Nanobody replacements at the interface with a Sphingomonas DUF3077 protein

The starting design is a nanobody that rests its CDR1 and CDR3 loops on a largely helical surface of its target, a DUF3077 domain-containing protein from Sphingomonas. All structures and effects on binding described here are computed predictions, not measurements.

Target sequence: MTNTRDRLSDADQAVTAVANCIASVALGFAEAGQIEAANKMMNLFEQLNNQLLPPGHYRNWLQSAVDAHRIGLKTSGLDDRQS

Starting design: QVQLVESGGGLVQAGGSLRLSCAVSGRTGFIYAMGWFRQAPGKEREFVAGINTSDGSTYVADSAKGRFTISRDNAKNSVYLQMDSLKPEDTALYYCAASLLGIEPLIRLDYFYLYWGQGTQVTVSS

Predicted structure:
Amino acid sequence: MTNTRDRLSDADQAVTAVANCIASVALGFAEAGQIEAANKMMNLFEQLNNQLLPPGHYRNWLQSAVDAHRIGLKTSGLDDRQS
Amino acid sequence: QVQLVESGGGLVQAGGSLRLSCAVSGRTGFIYAMGWFRQAPGKEREFVAGINTSDGSTYVADSAKGRFTISRDNAKNSVYLQMDSLKPEDTALYYCAASLLGIEPLIRLDYFYLYWGQGTQVTVSS
């Protein structure tokens, strides 16, 4: 049905909320100068996402939050130095 | 964090034009989508236009297609909504919204956006 395709399911809304929460928390740590902690948290989140969800759009949506965090750090000049 | 401030609203006669601006401050490099929503009294908030900030793709609601254009100025950290051929039914409080997420299918949905401005009133008289 056309109108049902324009609405988020309860699961879609929940997964979107998780993606927003994790992206916001990581940004908060980065703004506080805790770049290493933000990165460790996102690395763990990525590992758990791959472990707990099968390939599919929910795994991809949550991966988008991880990707956004990493790119945002580089764009903002906040990423850690590499030796 | 991220803060959004809308401007450019006002009173305009039907057939006229307005340009809304959304000034974005804070960690703007973490914003992957921007959108404009509107809410008239007694109605649900509805999508008007959106832009993916990574590839520049734009999305416009059917009710505004051909009349409204969303654009972005990276140098000024601003997003604009050009509204032409305005109608009385366009009268609403217009909100700018921003998302930390790059999920294209969700760009039309208000739950996708985490940051919201306070809104700017657009009133179109006949």

Numbering runs sequentially along each chain, without an antibody scheme. In CDR1, binder R27 lies against target L27 and E31, F30 against target L27, H69, G72 and L73, and Y32 against target A68 and I71. In CDR3, L100, L101, I103 and L106 cover a patch that includes target A19, A23, W61 and A65, while G102 makes a backbone hydrogen bond to target S64. Binder L109 and Y111 reach the target loop around L8.

Trial 1 changes Y to N at position 32, which comes out ahead in the prediction and is kept. The tyrosine rests against target A68 and I71, whereas the smaller asparagine only grazes them. Reduced contact does not itself explain the gain, though the large ring may fit poorly against this helix.

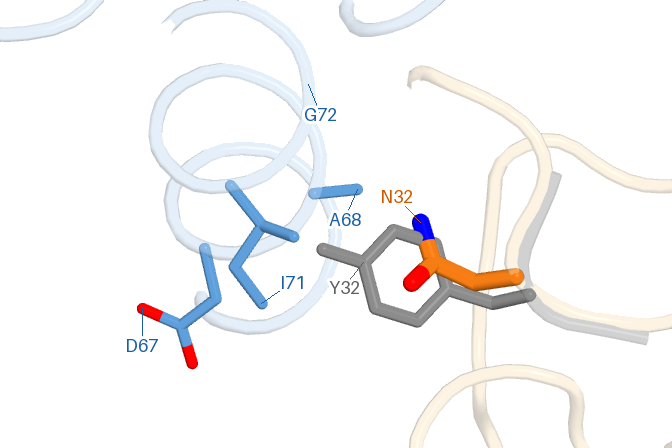
Y to N at position 32, with the old side chain gray, the new one orange and target residues, including A68 and I71, blue. The close-ups each come from a single predicted structure, whose polar contacts are dashed; only those that persist from model to model count as bonds in the text.

Trial 2 combines G to D at position 29 with L to F at position 114. Predicted affinity is far lower than for the best design so far. Beforehand, G29 skims target G72, T75 and S76, and L114 skims target N20 and S24. The variant cannot be placed reliably, leaving the cause unresolved.

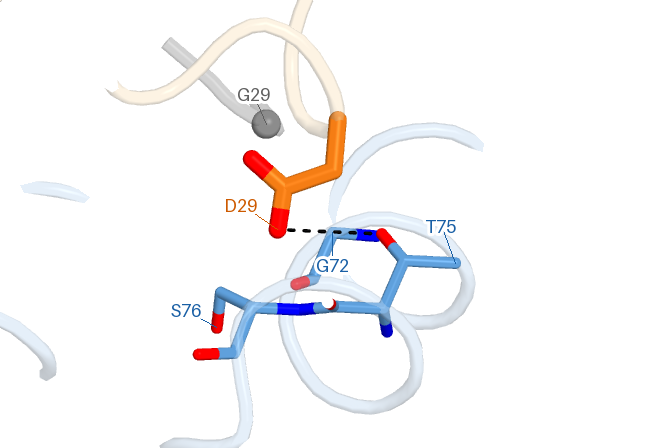
G to D at position 29, near target G72, T75 and S76.

Trial 3 changes R to I at position 27 and F to L at position 30, and the modelled interaction gets weaker. Both original residues touch target L27, and F30 also spans target H69, G72 and L73. Leucine may bridge these helices less well, but the new arrangement is uncertain and either replacement could be responsible.

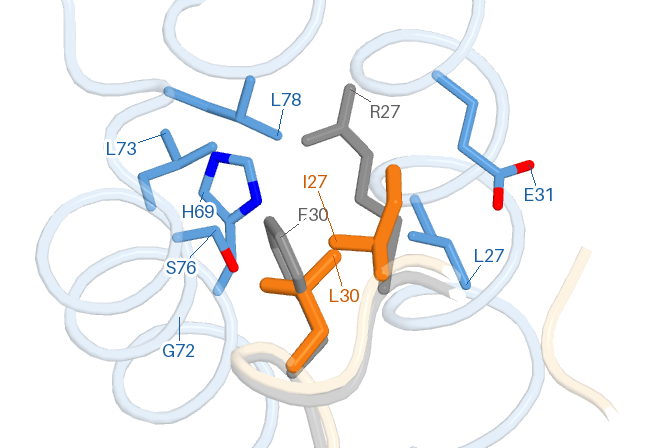
R to I at position 27 and F to L at position 30, with target L27, E31, H69 and L73.

In trial 4, N to H at position 32 gives higher predicted affinity and is carried forward. Where asparagine hardly reaches target A68 and I71, histidine packs against both and hydrogen-bonds to the A68 backbone. Its compact, polar ring seems to offer a fit that neither asparagine nor tyrosine achieves.

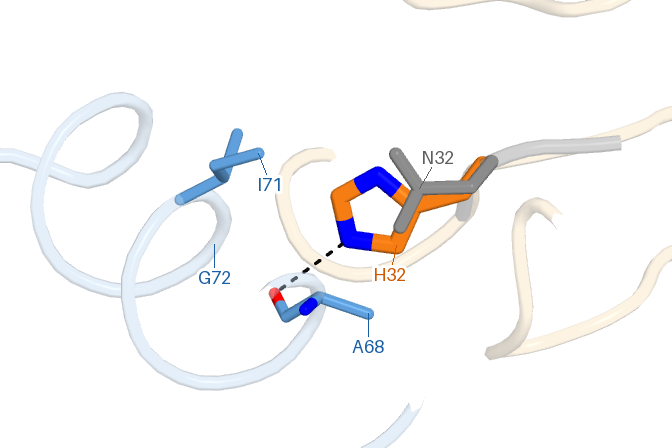
N to H at position 32, beside target A68, I71 and G72.

Trial 5, G to R at position 29, comes out behind in the prediction. Arginine turns glancing contact into packing against target T75 and S76, with a hydrogen bond to the T75 backbone. These additions do not explain the loss; restraining a long, charged side chain may cost more than they return.

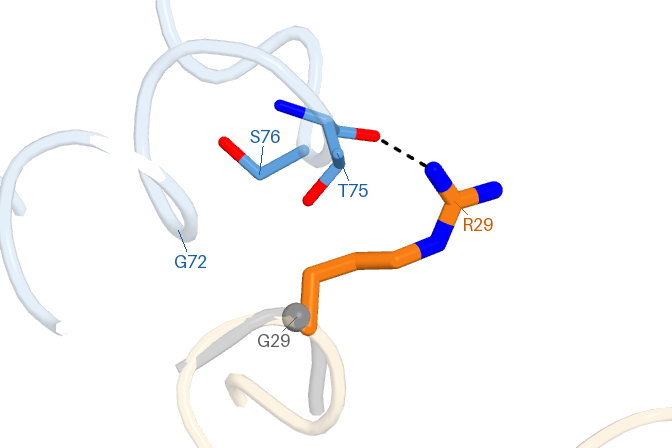
G to R at position 29, beside target G72, T75 and S76.

With L to Y at position 101 in trial 6, predicted affinity is lower. Tyrosine keeps contact with target A19 and A65 but trades N20 for S64. Elsewhere, binder P105 meets target W61, binder F112 gains a backbone hydrogen bond to target N20, and binder Y111 leaves target L8. The bulkier ring may be pushing CDR3 into a less favorable arrangement.

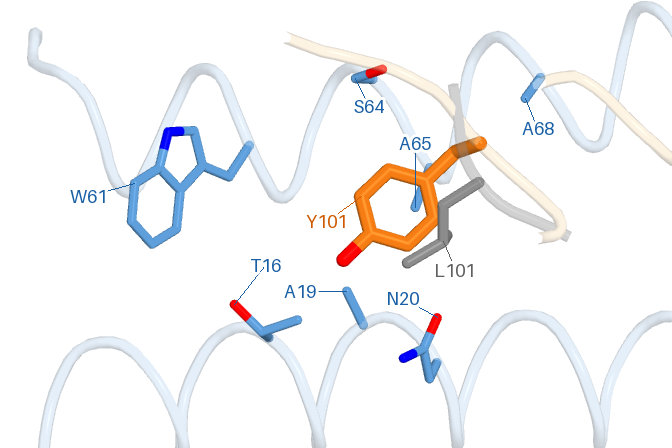
L to Y at position 101, among target A19, N20, S64 and A65.

Trial 7 pairs H to Y at position 32 with I to L at position 103, and the modelled interaction gets much weaker. The pair removes the histidine bonded to target A68 and alters the branching of the side chain on target W61 and S64. No dependable structure emerges, and the two effects cannot be separated.

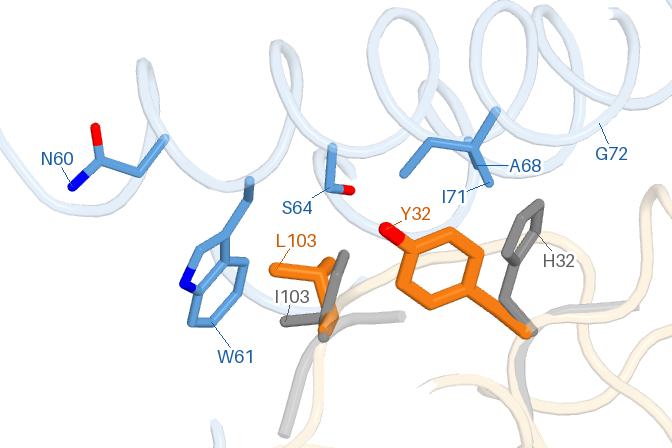
H to Y at position 32 and I to L at position 103, with target W61, S64, A68 and I71.

Trial 8 makes two replacements, G to D at position 29 and F to W at position 30, and comes out behind in the prediction. Aspartate settles against target T75 and S76, hydrogen-bonding to the S76 backbone. Tryptophan keeps target L27, G72 and L73 and adds A30 and S76, but loses H69. The larger ring may sit less well, although it is not tested alone.

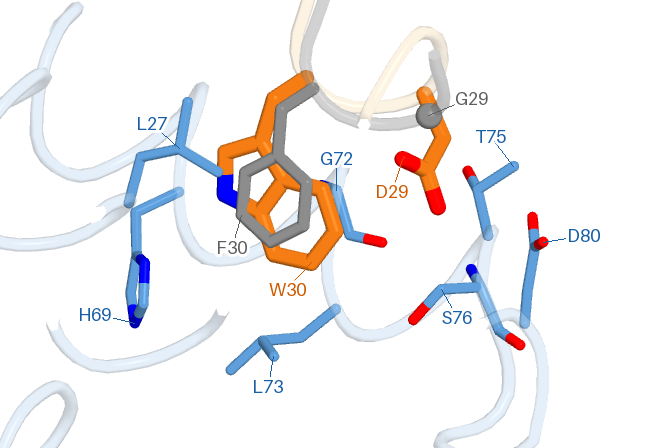
G to D at position 29 and F to W at position 30, with target L27, H69, L73, T75 and S76.

Trial 9 changes L to A at position 101 and L to V at position 114. Predicted affinity is far lower. Both replacements shorten leucines that touch target N20, and L101 also covers target A19 and A65. Lost hydrophobic packing is a plausible cause, but the variant's placement is too uncertain to confirm it.

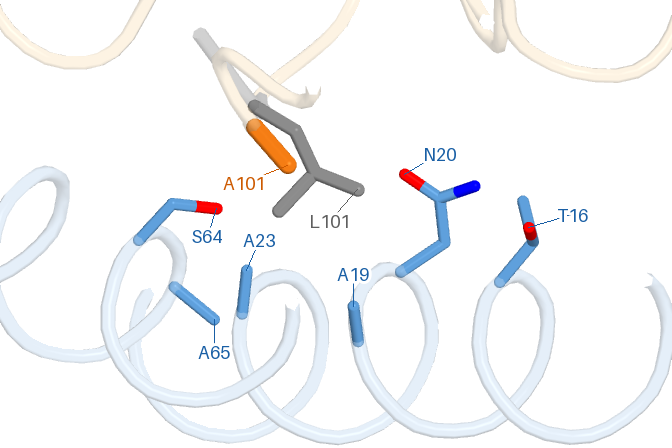
L to A at position 101, among target A19, N20 and A65.

In trial 10, R to Y at position 108 and L to F at position 114 together weaken the modelled interaction. R108 has no lasting target contact, and tyrosine merely brushes target R5. Phenylalanine gives up leucine's packing on target N20 for a faint touch on S24. Neither ring appears to find a surface to bury.

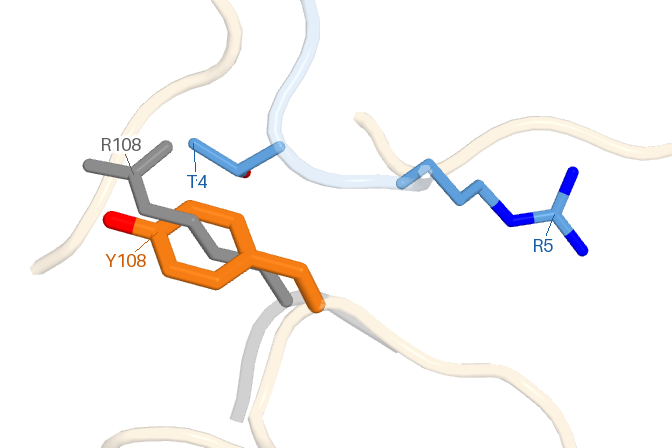
R to Y at position 108, near target T4 and R5.

Trial 11 combines L to M at position 100 with L to H at position 106 and falls far behind in the prediction. Methionine retains target A23, S24 and L27, histidine keeps target W61 but exchanges T16 for L8, and binder Q1 gains contact with target E31. A polar ring in a hydrophobic site is one possible cause, though the more flexible methionine may contribute.

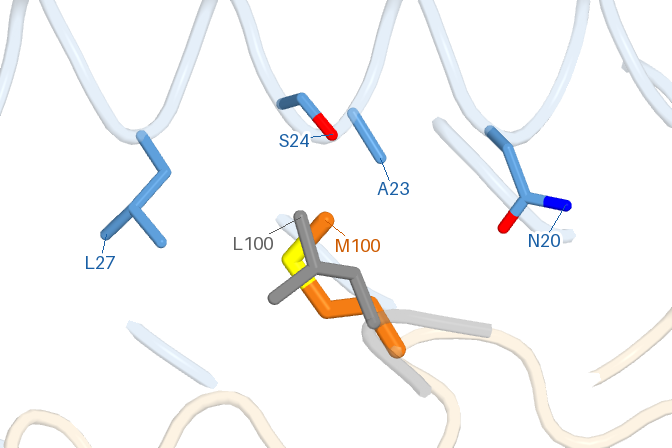
L to M at position 100, beside target A23, S24 and L27.

Trial 12 changes G to D at position 29 and L to Y at position 109. Predicted affinity is higher, and both join the best design so far. Aspartate packs against target T75 and S76, and tyrosine reaches target D6 as well as L8, although binder Y111 loses target T16. Fuller coverage at both ends of the interface may help, but neither replacement can be credited alone.

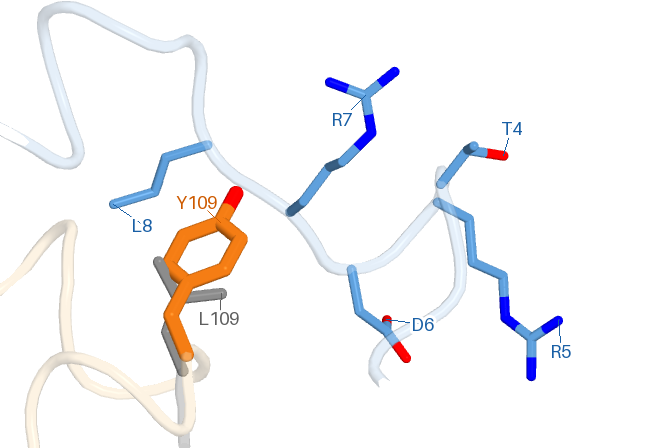
L to Y at position 109, beside target D6, R7 and L8.

Trial 13 changes Y to L at position 109 and Y to Q at position 111, and the modelled interaction gets weaker. Position 109 loses target D6, position 111 loses target R7 and its backbone hydrogen bond to target N20, and binder L106 leaves target L8. Together these suggest a looser hold on the target's N-terminal region.

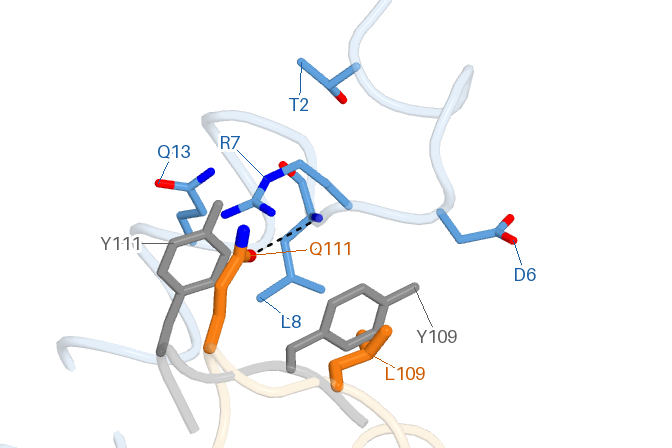
Y to L at position 109 and Y to Q at position 111, with target D6, R7, L8 and Q13.

In trial 14, D to G at position 55 leaves predicted affinity about the same and is not kept. Neither residue at this CDR2 position engages the target consistently. Binder Y111 regains target T16 without evident benefit.

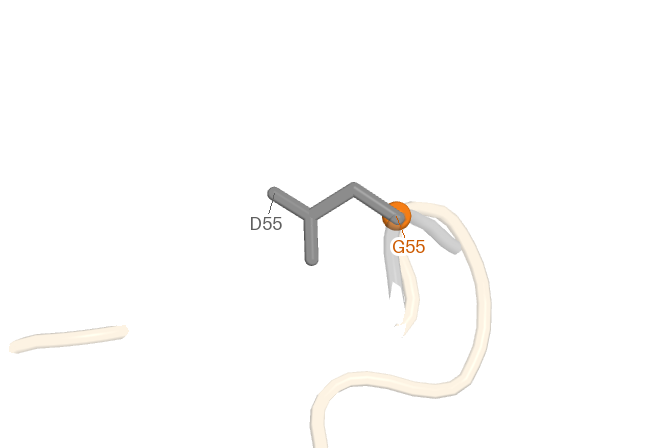
D to G at position 55, with no target residue close enough to draw.

Trial 15, D to E at position 110, comes out roughly level in the prediction, so aspartate stays. The replacement preserves the negative charge, and neither side chain has a stable partner on the target, which probably makes the extra length immaterial.

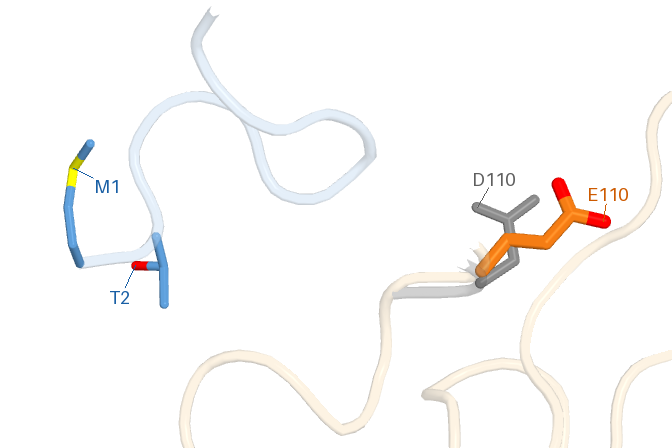
D to E at position 110, with target M1 and T2.

Trial 16 pairs R to L at position 27 with Y to E at position 111. The modelled interaction gets stronger, and both are kept. Leucine retains target L27 and E31, suggesting that nonpolar packing suffices there. Glutamate keeps target Q13 and the backbone hydrogen bond to target N20 while shifting from R7 to L8, and binder I103 loses target S64. These contacts neither clearly explain the gain nor assign it to one replacement.

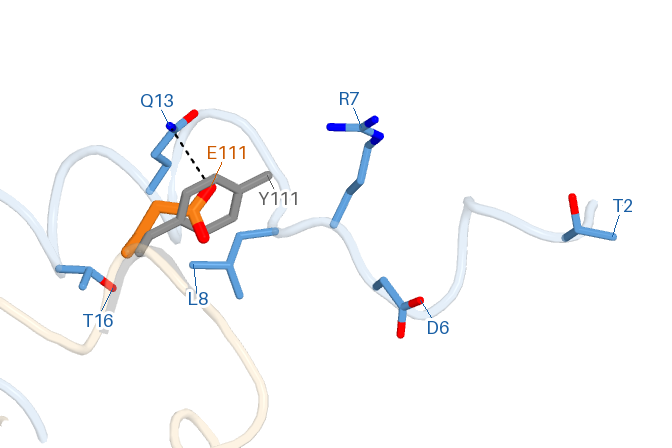
Y to E at position 111, near target R7, L8 and Q13.

With H to N at position 32 in trial 17, predicted affinity is lower. Asparagine loses the hydrogen bond to the target A68 backbone and the packing on I71, leaving only a light touch on A68. This reversal of trial 4 supports the value of histidine's fit.

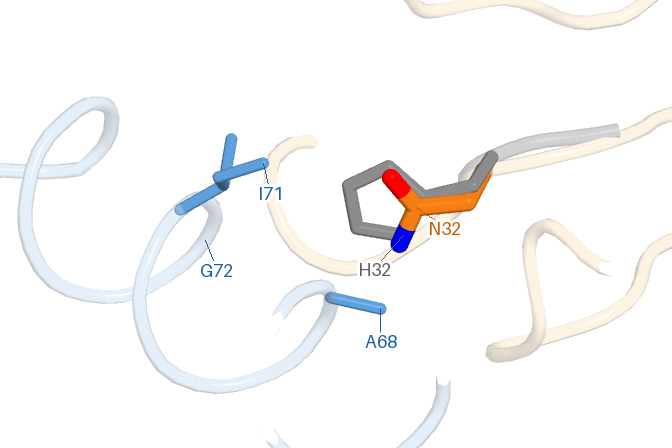
H to N at position 32, beside target A68, I71 and G72.

Trial 18, L to I at position 101, comes out behind in the prediction. Isoleucine holds target A19 and A65 but loses N20, while binder I103 regains target S64. Tyrosine here also loses N20, so leucine's particular shape and reach seem to matter beyond hydrophobicity alone.

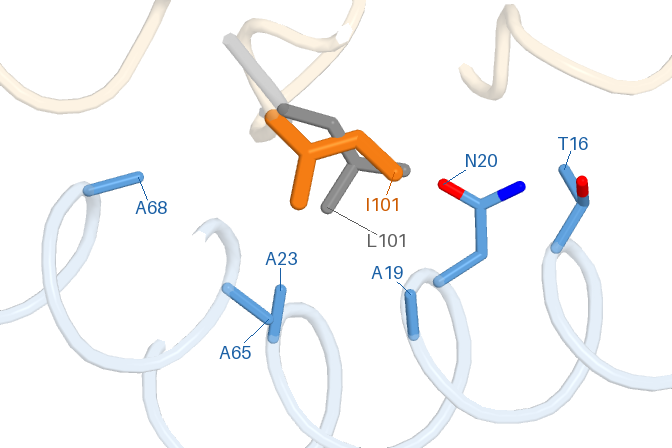
L to I at position 101, among target A19, N20 and A65.

Trial 19 changes R to D at position 108; the modelled interaction is essentially unchanged, and arginine stays. Aspartate only skims target T2 through R5, while binder L27 gains target A30 and binder Y109 hydrogen-bonds to the target D6 backbone. Position 108 may be too peripheral for charge reversal to matter.

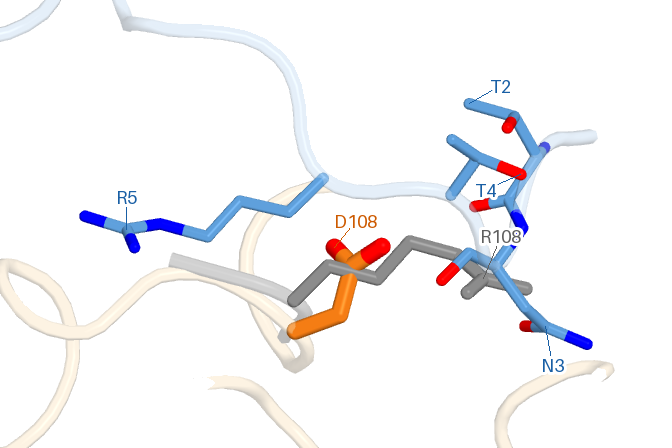
R to D at position 108, near target T2, N3, T4 and R5.

The best design overall comes from trial 16. It differs from the start by R to L at position 27, G to D at 29, Y to H at 32, L to Y at 109 and Y to E at 111. Its predicted affinity is far higher than the starting design's, and its interface is modelled with confidence.

Final design: QVQLVESGGGLVQAGGSLRLSCAVSGLTDFIHAMGWFRQAPGKEREFVAGINTSDGSTYVADSAKGRFTISRDNAKNSVYLQMDSLKPEDTALYYCAASLLGIEPLIRYDEFYLYWGQGTQVTVSS

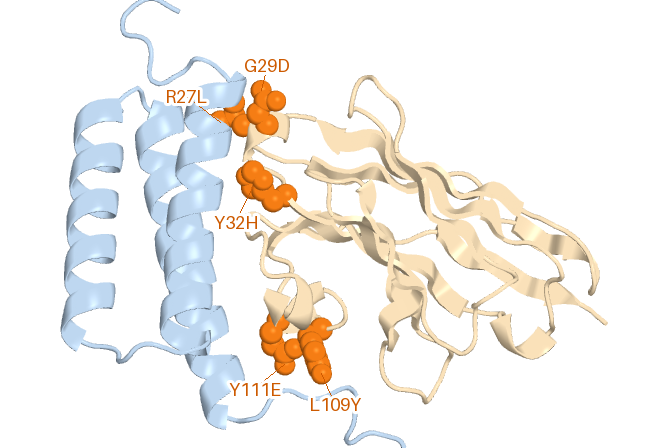
The final complex, with the target pale blue, the binder pale orange and side chains that differ from the start as orange spheres.

Against this target, the predictions favor closely fitted hydrophobic side chains with polar groups around them. In CDR1, that means F30 bridging target L27 and the helix bearing H69 and L73, and histidine at 32 bonding to the target A68 backbone. In CDR3, it means leucine at 101 against target A19, N20 and A65, supported by L100 on target A23 and L27 and by I103 and L106 on target W61. Only the preferences at 32 and 101 among these rest on single replacements. Toward the edges, binder D29 with Y109, and L27 with E111, are favored as pairs, while the lone replacements at 55, 108 and 110 make little difference. The predictions discourage arginine at 29, tyrosine or asparagine at 32, and enlarging or rebranching L101. Every tested pair that alters binder F30, L100, I103, L106 or L114 also lowers predicted affinity, so those residues are best retained.